# Replacing side chains on a minibinder for a mayfly lipid-recognition protein

A phenylalanine sits in a short loop of the target, flanked by valines, offering its ring to a binder. The target is an MD-2-related lipid-recognition domain-containing protein from Cloeon dipterum, possibly just one domain of it, and the binder is a 63-residue miniprotein.

Target sequence: MKYFLLLLAVAASVHATEVRPCQQGVKFAEDDVKITNCAVPPCRLRQKSKVGVEIKLKPAENIKSLTTNVFAVVFGVPLPFVGVDGTDACGNIYNADGTTKVGCPLRAGEEYVYKNAFDVLNSYPRIKVDVSWSLSDGSIFNEKVYHCFKIQSRITS

Starting binder: QKKLSEEYAEKQYLRFKNGFKKFVEEVEKNKGKYSKEERKERFKILYKLLESFILAAMEEYNQ

The two are predicted to dock like this:
């Protein structure tokens, strides 16, 4: 009885978030996304809270620079999450077990963990939004996207 | 610093421009699918969102 309950608790703690790939075949790391307190969409984004995101990465190529892109999409219109969108992501890269910051460059075939978070501002409206989170080279033209996921979310009190 | 802010603004302008253009095209193509009131409500939601995100940006940049 005791050991069965312990096993259930451990299993629950490792559940990845059910996310969708970005449109148009942008690269997506399967089953490697964890969002704070969210296993199945819609993710509840409580106003005045901080929401954490972890992404397991195994790049197919060497990556010299990395930028975080985060925006809410409603009716196809993207609006950025200020404070996290457009920021350097090299400072968010950890070794495979997530304990040590290693930064850029990322070596092809090696495993890393990306860790970041964003604030859900009290001024955001309480509506359903589709959140897009991507890691890219940050270029304005011909932007190279290394990972991208979407997750239906609901901003609440 | 300053140059990075200009590049960021350009990127956001292009994202918004492209997204909003697609939104308007979708509304035009689906006039018969959506009632007049439904179309107005969608624009009101986007307006409220835009206002909220502008206010958030003002708070972030004034810190």
């Amino acid at each position: 009885m005791k050991y069965f309950l312990l096993l259930l608790a451990v299993a629950a703690s490792v559940h990845a978030t059910e996310v969708r790939p970005c449109q148009q075949g942008v690269k997506f790391a399967e089953d490697d996304v964890k969002i704070t307190n969210c296993a199945v969409p819609p993710c509840r984004l409580r106003q005045k809270s901080k929401v954490g995101v972890e992404i397991k990465l195994k790049p197919a190529e060497n990556i010299k620079s990395l930028t975080t892109n985060v925006f809410a999409v409603v009716f196809g219109v993207p609006l950025p999450f200020v404070g996290v969108d457009g920021t350097d992501a090299c400072g968010n890269i950890y070794n495979a077990d997530g304990t040590t910051k290693v930064g850029c460059p990322l070596r092809a075939g090696e495993e890393y963990v990306y860790k970041n978070a964003f604030d859900v501002l009290n001024s955001y409206p309480r509506i359903k939004v589709d959140v897009s989170w991507s890691l890219s080279d940050g270029s304005i033209f011909n932007e190279k996207v290394y990972h991208c996921f979407k997750i239906q979310s609901r901003i609440t009190s | 610093q300053k140059k990075l802010s200009e590049e960021y603004a350009e990127k956001q302008y292009l994202r918004f421009k492209n997204g909003f253009k697609k939104f308007v095209e979708e509304v035009e193509k689906n006039k018969g699918k959506y009632s007049k009131e439904e179309r107005k409500e969608r624009f009101k939601i986007l307006y409220k969102l835009l206002e909220s995100f502008i206010l958030a940006a003002m708070e972030e940049y004034n810190q």

Every structure here is a computed model, and every binding outcome is a prediction drawn from those models rather than a measurement.

That phenylalanine is target F75. The binder lays two helices across it and the largely nonpolar stretch that follows. Helix 1 also reaches target D85, while helix 2 meets target Y124 and P125. Each candidate alters binder positions in the working design, the best so far, and is compared with it.

## F to W at position 53

What happens when this helix 2 ring becomes a larger indole?

Prediction: The candidate comes out about level and is not adopted. Binder F53 rests against target L79, P80, F81 and Y124. Tryptophan keeps these partners, reaches target A72 and hydrogen-bonds to the P80 backbone, yet the additions bring no computed advantage.

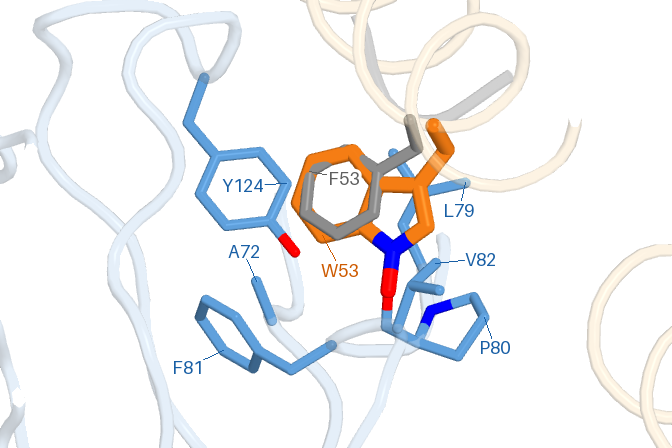
F to W at position 53, with the old side chain gray, the new one orange, and target residues including L79, P80, F81 and Y124 blue. Only one of the repeated predictions is pictured each time, with dashes for its possible hydrogen bonds; a bond that most other predictions lack is treated as absent in the text.

## Y to N at position 8, R to E at position 42

How does the binder fare with a smaller side chain on helix 1 and a reversed charge on helix 2?

Prediction: The pair is computed to be unfavorable, and no reliable pose emerges. Binder Y8 lies on target D85 and G86, hydrogen-bonding to D85, while binder R42 leans on target F75. Both replacements offer less packing surface, so either could be responsible.

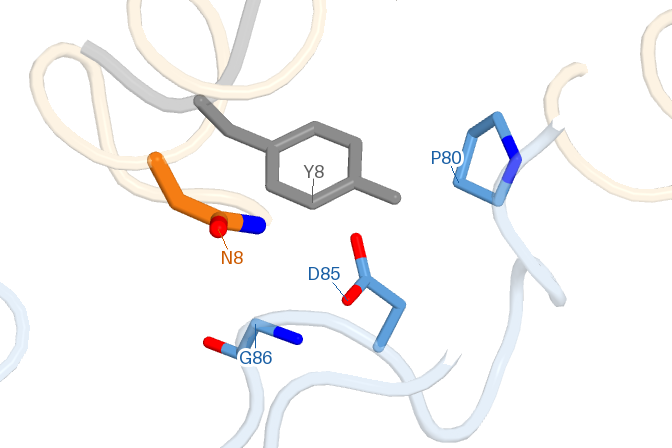
Y to N at position 8, beside target P80, D85 and G86.

## R to K at position 15, K to R at position 48

What comes of trading one positive side chain for the other on each helix?

Prediction: This candidate comes out ahead and becomes the working design. Binder K15 stays against target F71 but loses arginine's hydrogen bond to target N69 and salt bridge to D85. Binder R48 touches target P125, as lysine does. Elsewhere, binder Q12 gains target F71 and binder L50 gains target L79, while binder Y8 and K11 shed contacts. This mixed exchange does not clearly explain the gain.

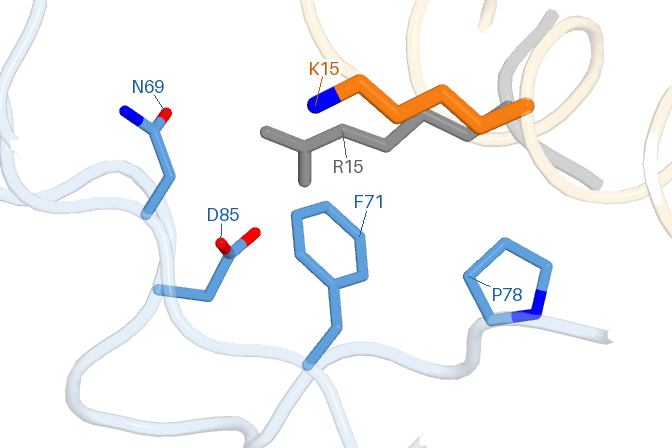
R to K at position 15, with target N69, F71, P78 and D85.

## E to L at position 60

How does leucine do in place of an acid near the end of helix 2?

Prediction: It falls far behind in the prediction, leaving the binder's placement uncertain. Binder E60 packs against target V82. Leucine might seem a natural partner for valine, so that contact does not explain the drop. This spot may need a polar tip.

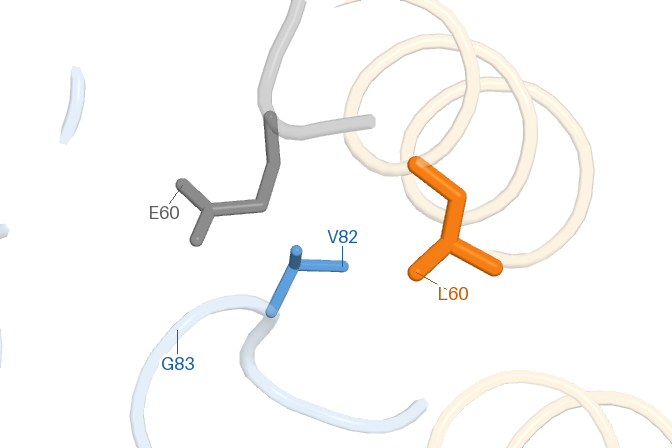
E to L at position 60, laid onto the earlier pose near target V82 and G83.

## R to V at position 48

What does a short, branched side chain do midway along helix 2?

Prediction: Valine is computed to be unfavorable, with no dependable pose. Binder R48, like the original lysine, reaches target P125 with a long, flexible chain. Valine probably lacks that reach, and it is also less suited to a helix.

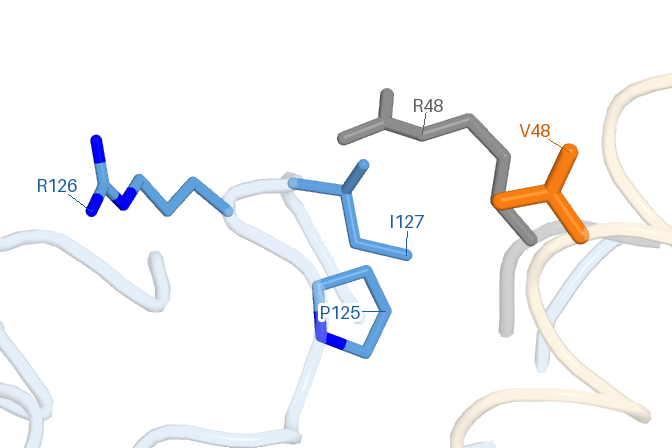
R to V at position 48, near target P125, R126 and I127.

## F to W at position 53, with K15 and R48 present

How does tryptophan fare in the current working design?

Prediction: Here it comes out behind, and the model cannot place the binder with confidence. Binder F53 already reaches target A72 in this design, along with L79, P80, F81 and Y124. The bigger ring may have little left to gain and less room to fit.

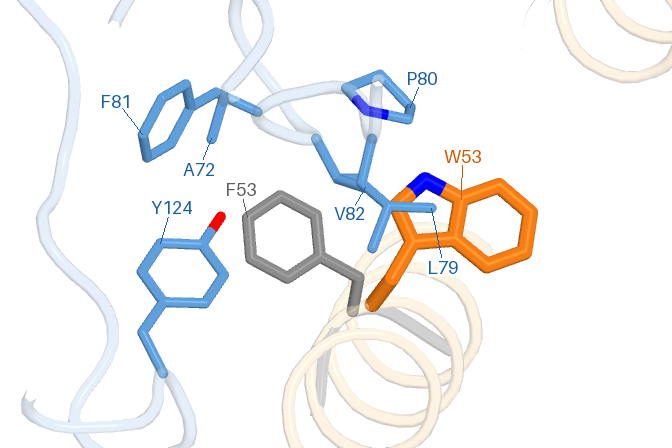
F to W at position 53, among target A72, L79, P80, F81 and Y124.

## Q to E at position 12, F to M at position 53

What follows from an acid on helix 1 and a flexible nonpolar chain on helix 2?

Prediction: The combination is computed to be unfavorable. Binder Q12 hydrogen-bonds to target D85 and touches F71 and P80. Glutamate keeps only F71 and brings a negative charge close to D85. Binder M53 retains target L79, P80 and F81 but loses A72 and Y124. Repulsion and reduced packing are both plausible causes.

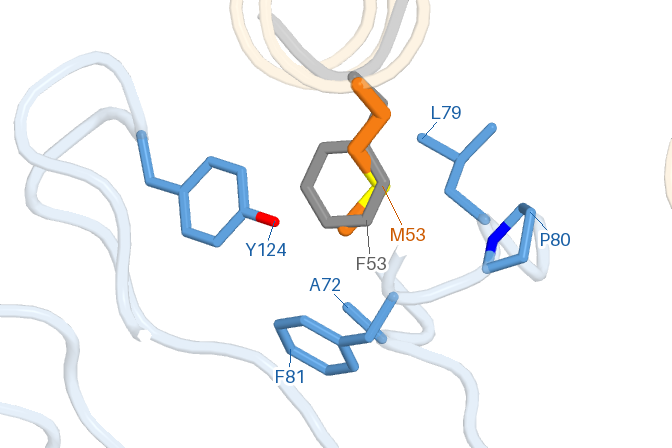
F to M at position 53, with target A72, L79, P80, F81 and Y124.

## F to Y at position 53, A to T at position 56

What if these helix 2 neighbors each acquire a hydroxyl?

Prediction: The candidate lands far behind, without a trustworthy pose. Tyrosine adds a polar group to a ring seated among mostly nonpolar target residues. Threonine adds branching where binder A56 just grazes target V82, L121 and Y124. Either might disturb the fit.

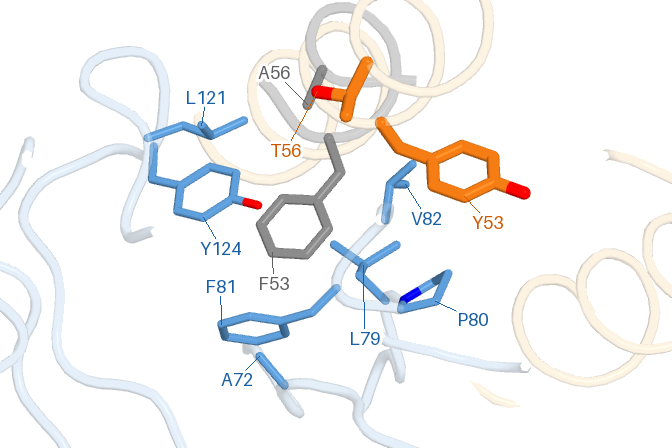
F to Y at position 53 and A to T at position 56, near target L79, F81, V82 and Y124.

## K to M at position 2, F to P at position 23, L to A at position 46

How do replacements in the opening loop and both helices play out together?

Prediction: The result is about even, and the working design stays. Binder P23 loses phenylalanine's packing on target F75 and V77. Binder A46 only brushes V77, whereas leucine covers V74, F75 and V77. Binder M2 trades target G86 for a faint touch on T87. The pose shifts, and new contacts, such as binder L4 on target V82 and binder F16 on target P78, may offset the losses.

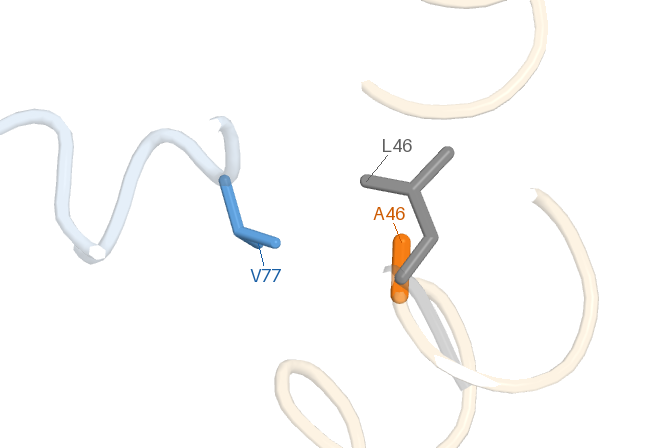
L to A at position 46 beside target V77, with the old binder laid onto the new pose.

## R to I at position 42

What does a purely nonpolar side chain do at this helix 2 position?

Prediction: Isoleucine is computed to be strongly unfavorable, and no convincing pose remains. Binder R42 lies against target F75. Arginine can offer an aromatic ring both a long chain and a flat, charged end, so greasiness alone may be a poor substitute.

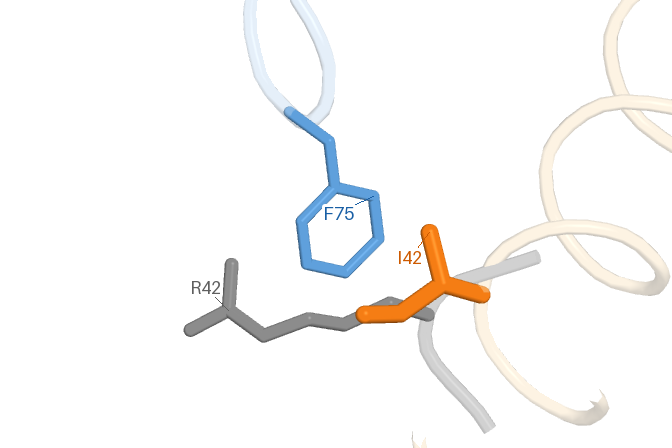
R to I at position 42, next to target F75.

## I to L at position 45

How much does moving a side-chain branch matter here on helix 2?

Prediction: Leucine comes out far behind, with the pose left unresolved. Binder I45 also packs against target F75. The two residues share size and nonpolar character, which suggests that exact shape matters beside this ring.

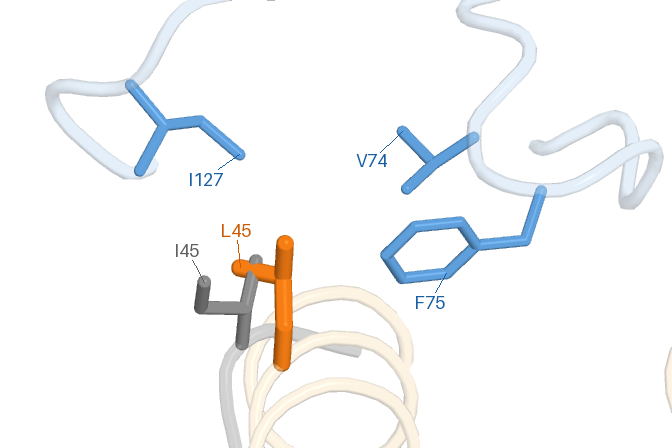
I to L at position 45, near target V74, F75 and I127.

## L to I at position 49

What about the reverse replacement, one helical turn along?

Prediction: Isoleucine comes out ahead and is carried forward. Binder L49 touches target V74, L79, P125 and I127, while I49 keeps only V74 and I127. Binder K2 meanwhile gains backbone hydrogen bonds to target V82 and D85, and binder Q12 and L50 lose their recently added contacts. The new branching may let the whole binder settle differently.

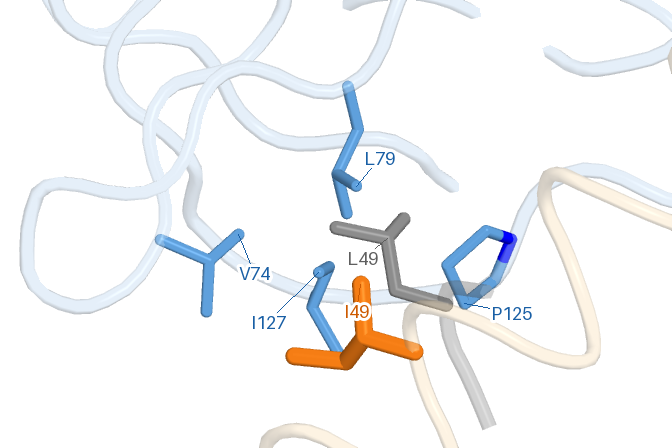
L to I at position 49, among target V74, L79, P125 and I127.

## E to D at position 7, L to T at position 46

What is the effect of a shorter side chain on each helix?

Prediction: Together they are computed to be unfavorable. Binder D7 loses glutamate's contact with target I140. Binder T46 merely skims target F75, where leucine covers V74, F75 and V77. Binder Y8 gains backbone hydrogen bonds to the target as binder K2 loses its own. Thinner packing may be the cost, though neither replacement is isolated.

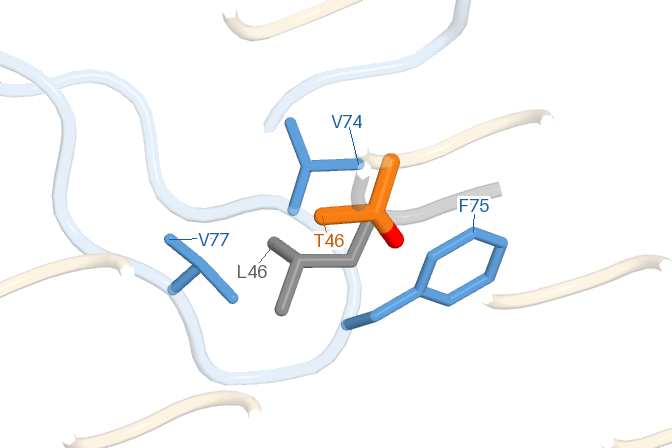
L to T at position 46, facing target V74, F75 and V77.

## K to L at position 11, R to K at position 42, A to V at position 57

How does this trio, spread across both helices, perform?

Prediction: It trails by a wide margin in the prediction and yields no reliable pose. Leucine cannot keep binder K11's salt bridge to target E143. Lysine lacks arginine's flat end beside target F75, and valine adds bulk where binder A57 meets target V82. Any of these could contribute.

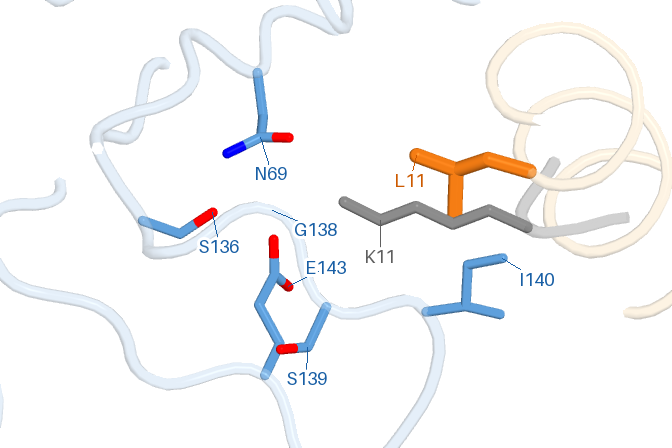
K to L at position 11, near target N69, I140 and E143.

## L to F at position 46

What happens with an aromatic ring at this helix 2 position?

Prediction: Phenylalanine is computed to be favorable and joins the working design. Binder F46 gives up leucine's contact with target V74 but keeps F75 and V77, and binder K15 gains target P78. A broad ring plausibly complements target F75 better in this pose.

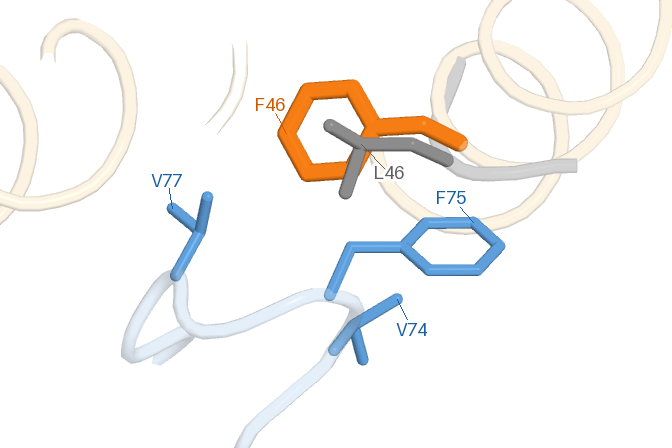
L to F at position 46, with target V74, F75 and V77.

## G to A at position 19, F to Y at position 20, L to K at position 55

What results from adding a methyl and a hydroxyl on helix 1 and a charge on helix 2?

Prediction: The candidate comes out ahead, and all three replacements are kept. Binder A19, like glycine, only grazes target V77 and P78, but may steady the helix. Binder Y20 loses a faint contact with V77, while binder K55 packs against target S123, which leucine hardly reaches. Binder Y8 exchanges its earlier hydrogen bond to target D85 for bonds to the G83 and D85 backbone, as binder K2 loses contacts. No single replacement can take the credit.

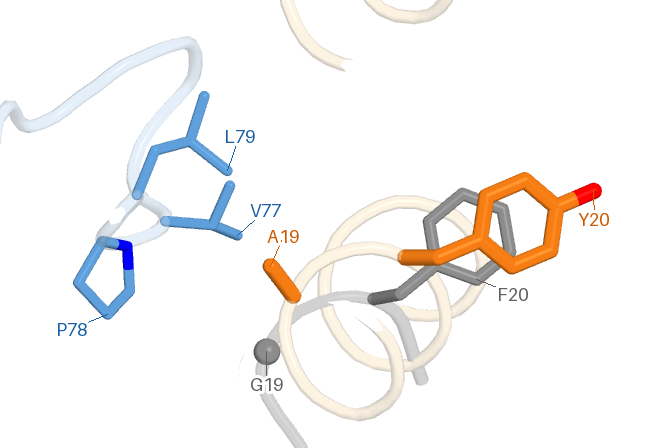
G to A at position 19 and F to Y at position 20, near target V77, P78 and L79, with the old binder laid onto the new pose.

## Q to M at position 1, K to M at position 22, K to E at position 44

What do methionines at the binder's tip and on helix 1 do alongside a charge reversal on helix 2?

Prediction: The computed outcome is essentially unchanged, so none is adopted. Binder M1 reaches target G83, where glutamine has no lasting contact, and binder M22 adds target P78 to lysine's contact with V77. Position 44 stays clear of the target. The extra packing appears to add little.

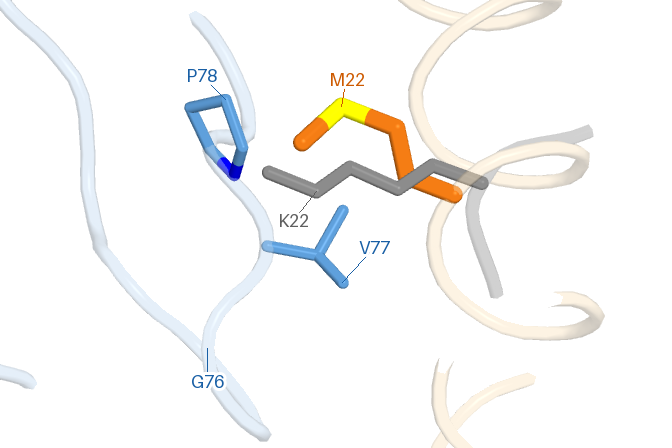
K to M at position 22, beside target G76, V77 and P78.

## Q to M at position 1

How does the terminal methionine fare alone?

Prediction: It comes out level, and the working design stands. Neither glutamine nor methionine holds a contact with the target here, as might be expected of a mobile chain end.

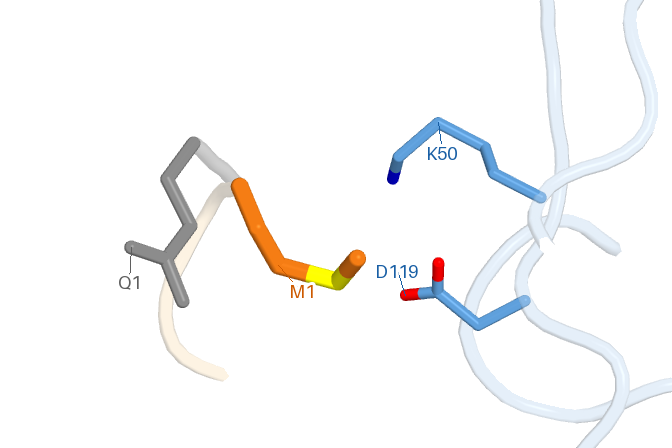
Q to M at position 1, with target K50 and D119.

## I to E at position 45, E to L at position 60

What if helix 2 gains an acid at one position and loses one at another?

Prediction: The pair is computed to be highly unfavorable. Binder E45 loses isoleucine's contact with target F75. Binder L60 loses glutamate's packing on target V82, G83 and L121, and binder Y8 slips off target V82 and G86. Removing the like charge near target D119 does not rescue the candidate. Leucine at 60 also does badly alone, but both replacements may contribute.

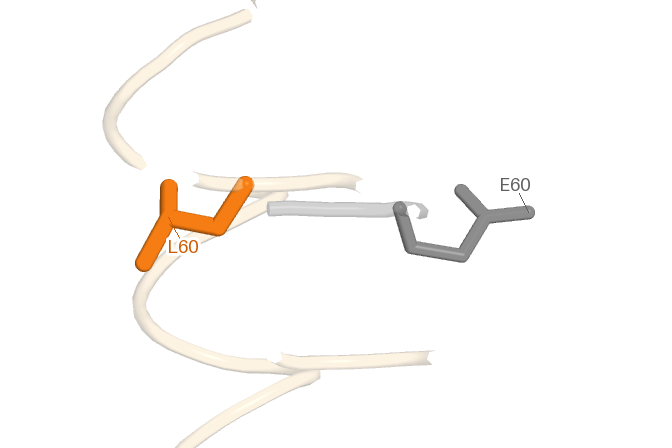
E to L at position 60, with the old binder laid onto the new pose and no target residue close enough to draw.

## What this target wants from a binder

The best design carries K15, A19, Y20, F46, R48, I49 and K55. It comes out far ahead of the start in the prediction, with a confidently modeled interface.

Final binder: QKKLSEEYAEKQYLKFKNAYKKFVEEVEKNKGKYSKEERKERFKIFYRILESFIKAAMEEYNQ

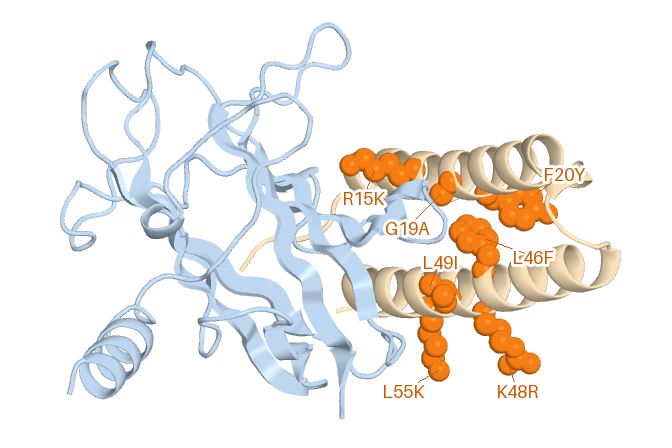
The final complex, with the target pale blue, the binder pale orange and side chains that differ from the start as orange spheres.

Around target F75, the predictions favor arginine at binder position 42, isoleucine at 45 and phenylalanine at 46, with binder F23 alongside. Nearby, they favor isoleucine at 49 against target V74 and I127. Shape seems to matter as much as nonpolar character, since isoleucine and leucine are not interchangeable at 45 or 49.

In the patch formed by target L79, P80, F81 and Y124, the predictions favor phenylalanine at binder position 53, which no alternative tried improves on. They also favor a long basic side chain at 48 and glutamate at 60, despite its nearness to target D119. Around target D85, the final model has hydrogen bonds from binder Y8 and Q12 and a salt bridge from binder K15, though these positions are only tested alongside other replacements.

The predictions argue against isoleucine at 42, leucine at 45 or 60, and valine at 48. On weaker evidence from combined replacements, they also discourage acids facing target D85 or F75, and added bulk at binder positions 56 and 57.